The target was a hydrolase from an unclassified Fictibacillus, and the sequence used may be just one domain of it.

Target sequence: MGLLKNGCGCNNAAAAAEENNCVGCACDQLRNLRVGTEIESILIKGKELEDLDDINFISFDSKTCCATFIARRNSDRVIFTLDCRKIDAIFFELED

Starting binder, a 91-residue miniprotein: SKEKEKVVDEILDLFEKKKQEKVFENAVKVLKENRNNKEISKELIDFMAILAQELGRGYSREEIKERLLEHKFSSEVLELLKKVVEKVKSN

The two are predicted to dock like this:
């Protein structure tokens, strides 16, 4: 619990933004996502990330709001990290 | 080959104990420590990719093990994977 508390005495109602810096729908989804989940595509700034195939979710770090993914780009595999607060949408693979 | 199989078994044991997130977290840390070695980094990424893809598809432990054993990894990468296992066990 940081030194960011106001002396108001209110504990949980309308807590200040300092207590949660991973705000957003994508962050909430990634926080609960199972490792290995197949991802169809990811939108950032209204644009789909291109040239990425076989995207799988790897991990989410709630301290940094960074989500890590692994994918194939052309003939190579790559690992990349995105700030979940900047993700506009996540498209998931349909169940086989 | 026996050493590779043992490391793969240990990783899959950790998955059965619901520690797959920790395995990937530590593998990412090891990857970052080795990013200047392009060959080792590529092999680590390939290992993580196979593992993540097979988990996403819901393959059985035996199917995942077979796929991992088919893929050739250098002895250096196997030692790094041992470090990942040890870090997860110590956490």
């Amino acid at each position: 619990m940081g030194l960011l508390k106001n002396g108001c005495g209110c504990n949980n109602a309308a807590a200040a933004a300092e207590e949660n810096n991973c705000v957003g729908c994508a962050c909430d989804q990634l926080r609960n996502l199972r490792v290995g989940t197949e991802i169809e595509s990811i939108l950032i700034k209204g644009k789909e990330l291109e040239d990425l195939d076989d995207i799988n979710f790897i991990s989410f770090d709630s301290k940094t709001c960074c989500a890590t993914f692994i994918a194939r780009r052309n003939s190579d595999r790559v690992i990349f990290t995105l700030d979940c607060r900047k993700i506009d949408a996540i498209f998931f693979e349909l169940e086989d | 080959s026996k050493e590779k199989e043992k490391v793969v078994d240990e990783i899959l044991d950790l998955f059965e104990k619901k520690k797959q997130e920790k395995v990937f977290e530590n593998a990412v840390k090891v990857l970052k420590e080795n990013r200047n070695n392009k060959e080792i980094s590529k092999e680590l990424i390939d290992f993580m990719a196979i593992l993540a893809q097979e988990l996403g598809r819901g393959y059985s432990r035996e199917e995942i093990k077979e796929r991992l054993l088919e893929h050739k990894f250098s002895s250096e990468v196997l030692e790094l994977l041992k470090k990942v296992v040890e870090k997860v066990k110590s956490n």

The target's site lay mainly on strands, where hydrophobic I58, I70 and I79 sat alongside polar N56, S59 and T68 and basic R72 and R77. Loops added V35, G36 and acidic E38. From the starting binder's second helix, Q20, E21 and F24 rested on target V35, with F24 also reaching I58, and L31 met I79. Its third helix supplied I45, A49, A52 and R57.

All structures and binding outcomes here were computed, not measured. Each step made substitutions in the parent, the best design up to that point.

## Step 1: positions 21, 24, 28 and 52

Binding with E21->R/F24->E/V28->D/A52->G was predicted to worsen. The variant could not be placed reliably on the target. In the parent, F24 covered target V35 and I58, while V28 grazed I58 and I79. Carboxylates are costly to bury against such carbon-rich surfaces, a plausible cause, though the substitutions were not tested separately.

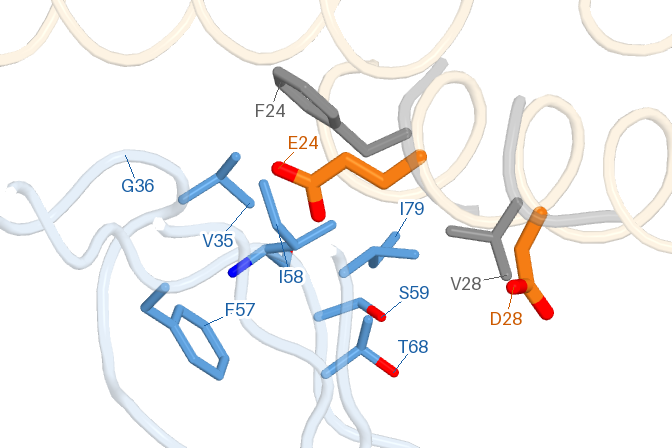
F24->E/V28->D laid onto the parent's pose near target V35, I58 and I79, with old side chains gray, new ones orange and target residues blue. Throughout, dashed lines are the polar contacts of just the one model drawn; the discussion ignores those that don't recur across predictions.

## Step 2: positions 20, 21, 24 and 49

For Q20->E/E21->D/F24->L/A49->K, the model expected binding to fall. No trustworthy complex emerged. The first three substitutions altered side chains around target V35. The last put a long, positive lysine where alanine had fitted against target I70 and R77, inviting both crowding and repulsion.

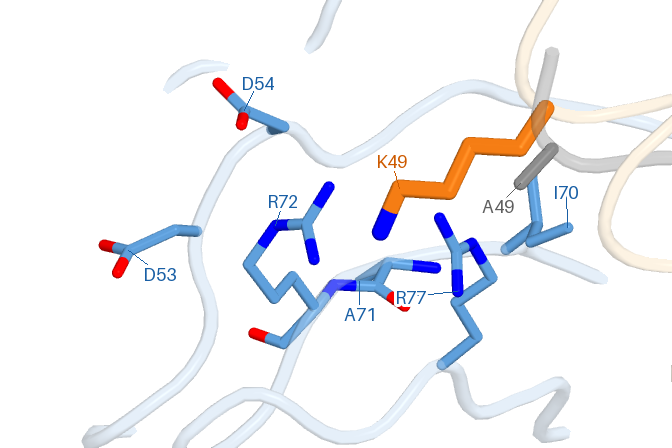
A49->K beside target I70, R72 and R77.

## Step 3: positions 52 and 57

When A52->I/R57->F was applied, predicted binding stayed about the same. Binder A52 had rested on target N56, and R57 had formed a salt bridge with target E38, which phenylalanine cannot do. The variant's pose was uncertain, so the tie was weak evidence that either substitution suited the site.

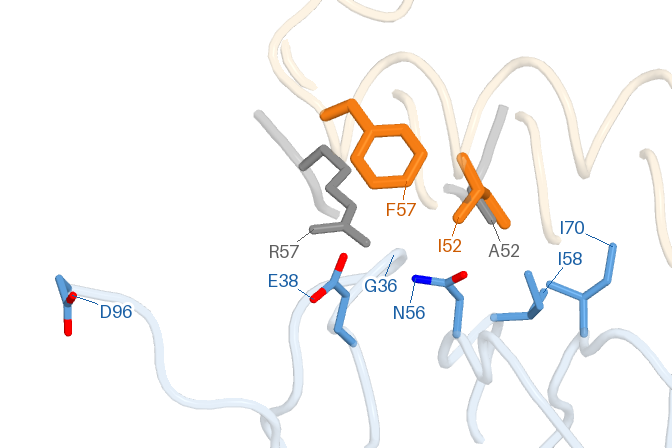
A52->I/R57->F near target E38, N56 and I58.

## Step 4: positions 48 and 52

Next to the parent, the M48->H/A52->L variant was predicted to bind worse. M48 had brushed target I70 and I79, hydrophobic neighbors for a polar histidine, and leucine needed more room than alanine beside target N56. Either could have mattered, but there was no dependable pose to inspect.

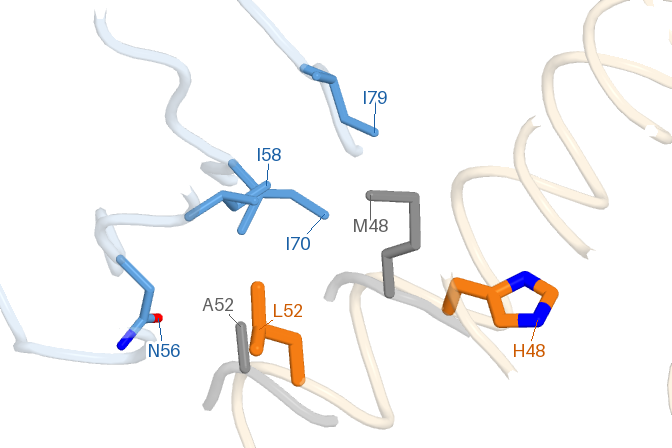
M48->H/A52->L near target N56, I70 and I79.

## Step 5: positions 48 and 55

Modelled binding with M48->K/L55->I worsened, and the binder's placement was unclear. Lysine brought a charge toward target I70 and I79, which may have been unfavorable. L55 had only skimmed target G36, but isoleucine branches close to the backbone and suits a helix less well than leucine.

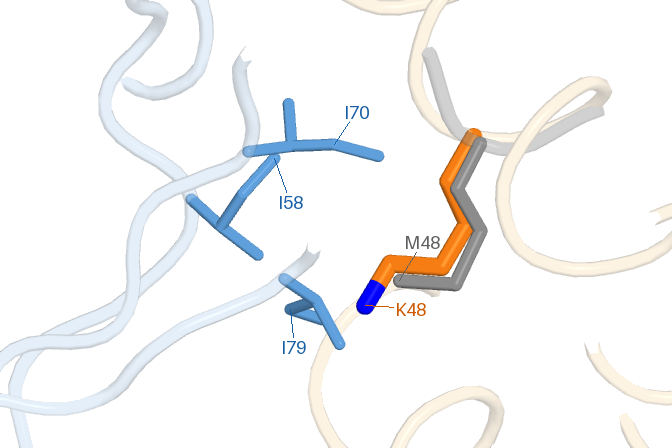
M48->K laid onto the parent's pose near target I58, I70 and I79.

## Step 6: positions 25 and 46

For E25->T/D46->Q, the model expected binding to hold. Threonine made slight contact with target S59, where E25 had no steady partner, and glutamine grazed target R77 just as D46 had. Both positions were marginal in this pose, consistent with the lack of effect. The starting design remained the parent.

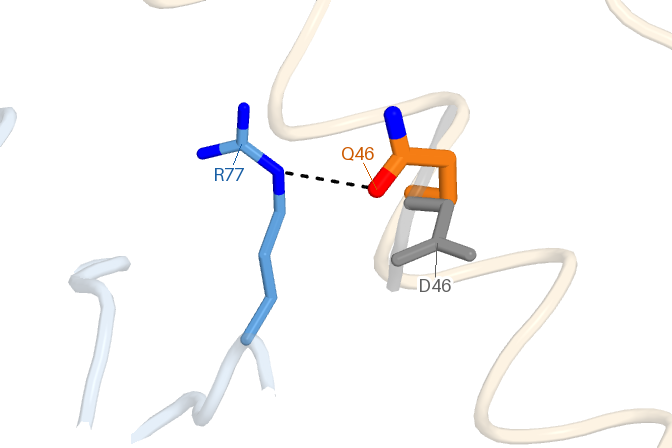
D46->Q beside target R77.

## Step 7: positions 24, 46, 49 and 52

With F24->V/D46->Y/A49->E/A52->K applied, the predicted interaction weakened, and no convincing pose was found. Valine offered less surface for covering target V35 and I58. Long, charged side chains also replaced the alanines facing target I70, R77 and N56. Any attraction between the new glutamate and R77 was apparently insufficient.

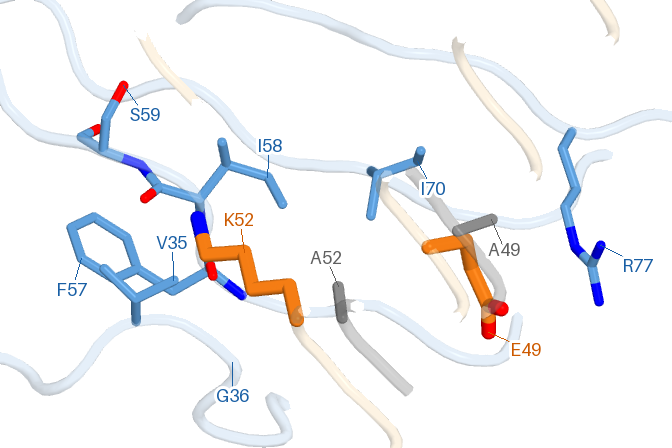
A49->E/A52->K laid onto the parent's pose near target I58, I70 and R77.

## Step 8: positions 21 and 39

Compared with the parent, the E21->M/E39->S variant was predicted to bind far better. E21 had leaned on target V35, whereas methionine kept that contact and extended to target F57 and S59. A flexible, nonpolar chain can cover this surface without burying a charge. Binder L55 and G56 also gained backbone hydrogen bonds to target R34.

Position 39 had no steady target contact before or after, so methionine was the likelier contributor, although it was not tested alone. Both substitutions were carried forward.

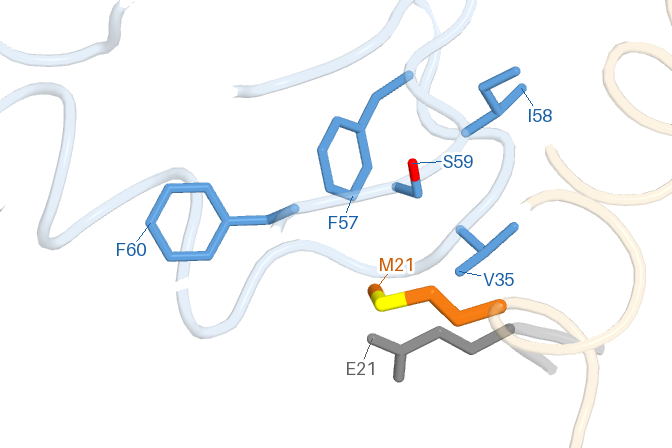
E21->M against target V35, F57 and S59.

## Step 9: positions 28 and 53

Binding with V28->F/Q53->S was predicted to worsen sharply. V28 had lightly touched target I58 and I79, and Q53 had done the same at target N56 and R77. Phenylalanine may have been too bulky, or serine too short to reach its neighbors, but the uncertain pose left this unresolved.

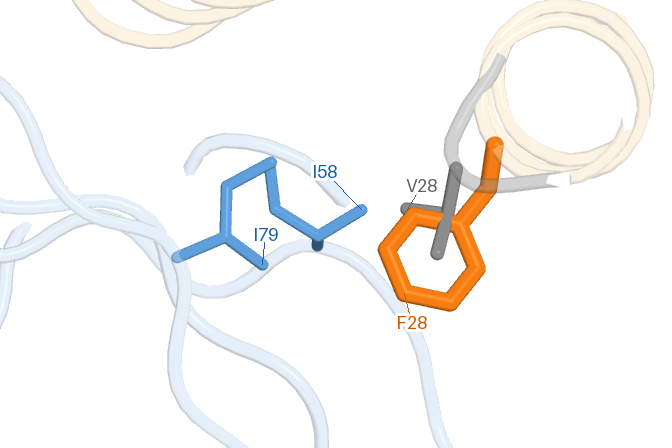
V28->F near target I58 and I79.

## Step 10: positions 24, 48, 53 and 57

For F24->L/M48->R/Q53->R/R57->K, the model expected a steep fall in binding. It could not settle on a complex. Arginine replaced a methionine that now lay against target I79, and another arginine arrived near target R77, where like charges could repel. Leucine offered less cover for target V35 and I58, while lysine preserved the charge facing target E38.

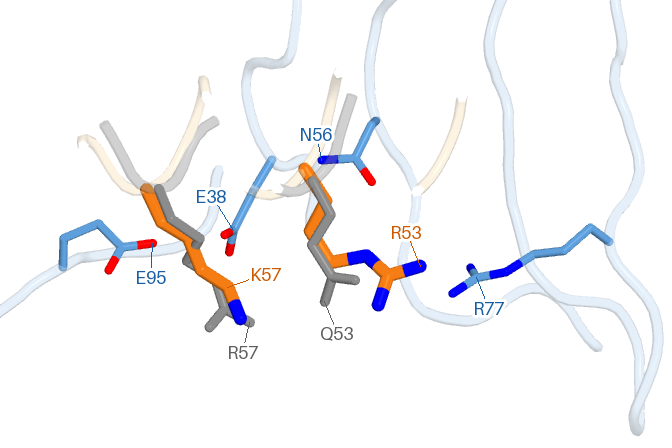
Q53->R/R57->K laid onto the parent's pose near target E38, N56 and R77.

## Step 11: positions 24 and 49

When F24->M/A49->G was applied, computed binding was essentially unchanged. Methionine took over phenylalanine's contacts with target V35 and I58. Glycine only grazed target I70 and R77, but binder D46 gained a salt bridge and Q53 a hydrogen bond to R77.

Losses may have offset these gains: binder M48 no longer packed against target I79, nor A52 against N56, and L55 lost its backbone hydrogen bond to R34. The variant was not kept.

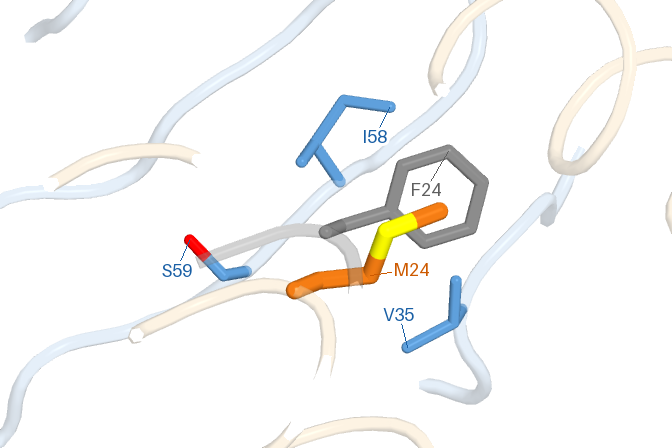
F24->M against target V35 and I58.

## Step 12: positions 32 and 49

Next to the parent, the K32->H/A49->G variant was predicted to bind better. Position 32 made no steady target contact with either side chain. Glycine again loosened the packing on target I70 and R77, and the bonds from binder D46 and Q53 to R77 reappeared, now without the previous step's losses.

Since both variants shared A49->G, removing the methyl group probably let R77 reach these partners. A contribution from histidine could not be excluded, and both substitutions entered the parent.

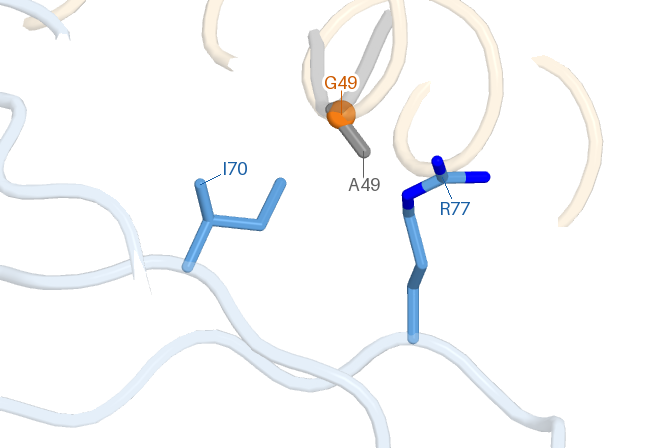
A49->G beside target I70 and R77.

## Step 13: positions 25 and 52

Predicted binding with E25->S/A52->I worsened greatly. Isoleucine spread beyond target N56 to touch V35, G36, I58 and I70. However, serine gave up the contact that E25 had by then made with target S59, and binder M21 came away from target F57. The larger residue may have wedged the second helix out of place, or shortening position 25 may have loosened it. More contact at one position did not ensure a better interface.

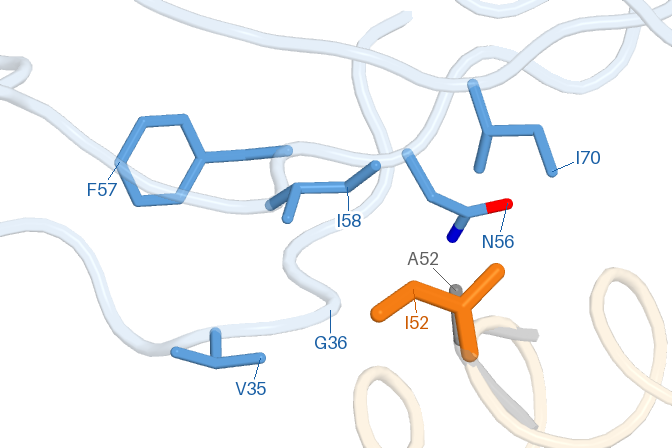
A52->I among target V35, G36, N56, I58 and I70.

## Step 14: positions 28 and 52

For V28->A/A52->M, the model expected binding to drop heavily, and it gave no reliable placement. Alanine reduced the hydrophobic surface facing target I58 and I79, while methionine added bulk beside target N56. Enlarging position 52 had again brought no benefit, though always alongside other substitutions.

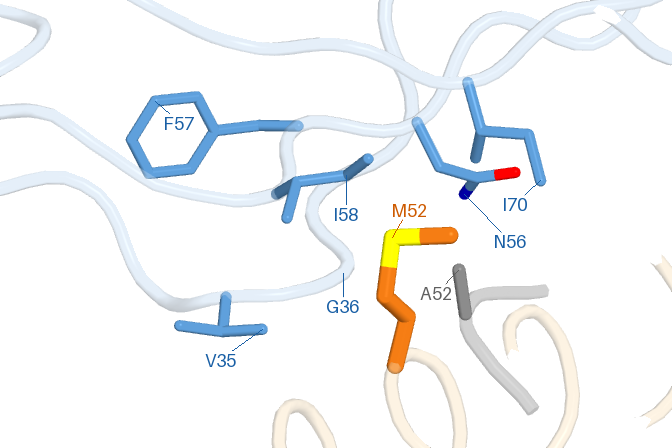
A52->M near target N56, I58 and I70.

## Step 15: positions 42 and 57

When K42->I/R57->F was applied, the modelled interaction weakened greatly and the pose became uncertain. Binder K42 had formed a salt bridge with target D76, and R57 with target E38. Nonpolar replacements could supply neither. Because R57->F had been part of a tie in step 3, the loss may have depended on K42->I or on the newer parent.

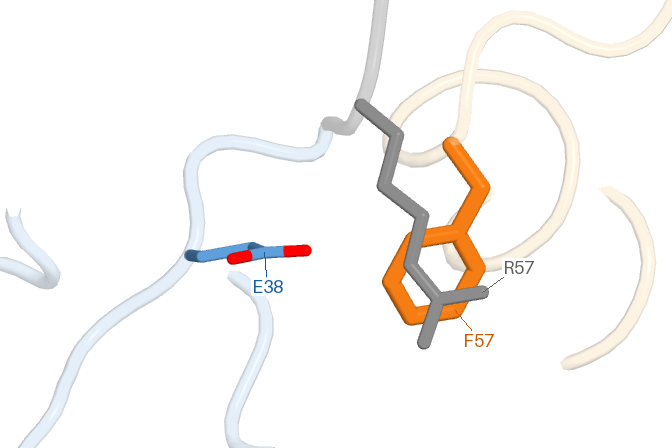
R57->F near target E38.

## Step 16: positions 19, 24, 25 and 28

Relative to the parent, the K19->R/F24->M/E25->Q/V28->I variant was predicted to bind better. Position 19 stayed without a steady contact, and methionine maintained the packing on target V35 and I58. Where E25 had rested on target S59, glutamine hydrogen-bonded to the backbone of target F60. Its amide can donate a hydrogen bond, which a charged glutamate cannot.

Isoleucine, slightly larger than the valine that had skimmed target I58 and I79, packed on target T68, and binder L31 settled against I79. These gains apparently outweighed the packing lost by binder I45, M48 and A52 on target V78, I79 and N56, respectively. All four substitutions were kept, with none individually shown to be responsible.

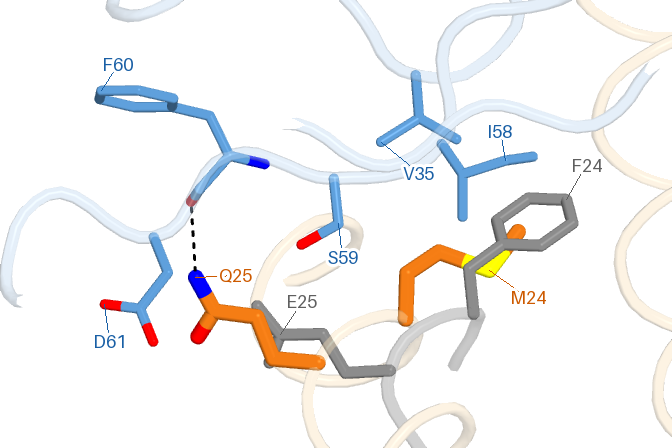
F24->M/E25->Q near target V35, I58, S59 and F60.

## Step 17: positions 53 and 79

Binding with Q53->E/E79->R was predicted to hold. Glutamate exchanged glutamine's hydrogen bond to target R77 for salt bridges with R72 and R77, and binder M48 regained its packing on target I79. Binder position 79 had no steady contact either way. The contacts did not explain the absence of a gain, though exposed salt bridges often add little. The parent was retained.

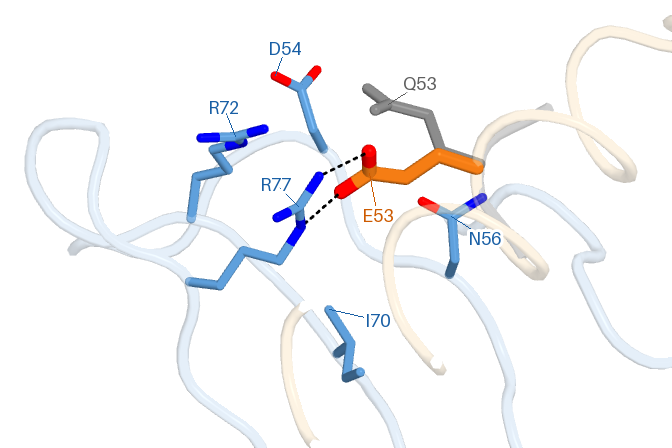
Q53->E near target R72 and R77.

## The resulting design

The best design came from step 16 and carried K19->R/E21->M/F24->M/E25->Q/V28->I/K32->H/E39->S/A49->G. It was predicted to bind far better than the start, with a confidently modelled interface.

Final sequence: SKEKEKVVDEILDLFEKKRQMKVMQNAIKVLHENRNNKSISKELIDFMGILAQELGRGYSREEIKERLLEHKFSSEVLELLKKVVEKVKSN

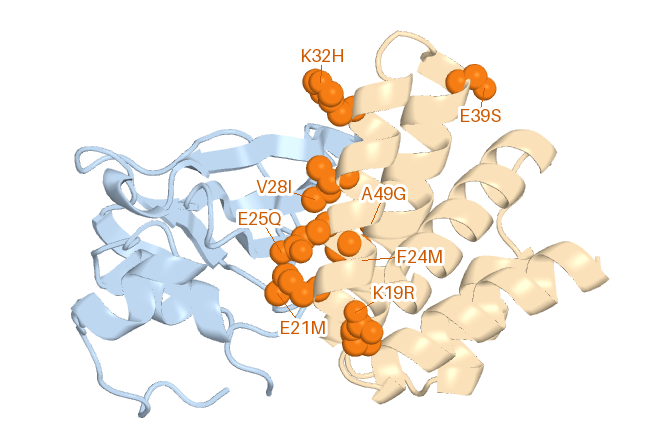
The final complex, with the target pale blue, the binder pale orange and side chains that differ from the start as orange spheres.

## What the target wanted

The predictions favored nonpolar cover over target V35, F57 and I58. Methionine at binder position 21 and methionine or phenylalanine at 24 provided it, with F15 and Q20 also resting on V35. Further along, they favored glutamine at 25 for the backbone of target F60, a medium-sized hydrophobic residue at 28 for T68, and binder L31 and I45 against I79.

Around target R77, the preferred arrangement was glycine at binder position 49, aspartate at 46, and glutamine or glutamate at 53, apparently giving the arginine both room and polar partners.

The predictions disfavored variants with charges at binder positions 24, 28, 48 or 49, leucine or valine at 24, or phenylalanine or alanine at 28. Removing K42 and R57 together also fared badly, and no variant with a larger residue at 52 improved on its parent. Because every step combined substitutions, these were patterns across variants, with no single substitution proven to be the cause.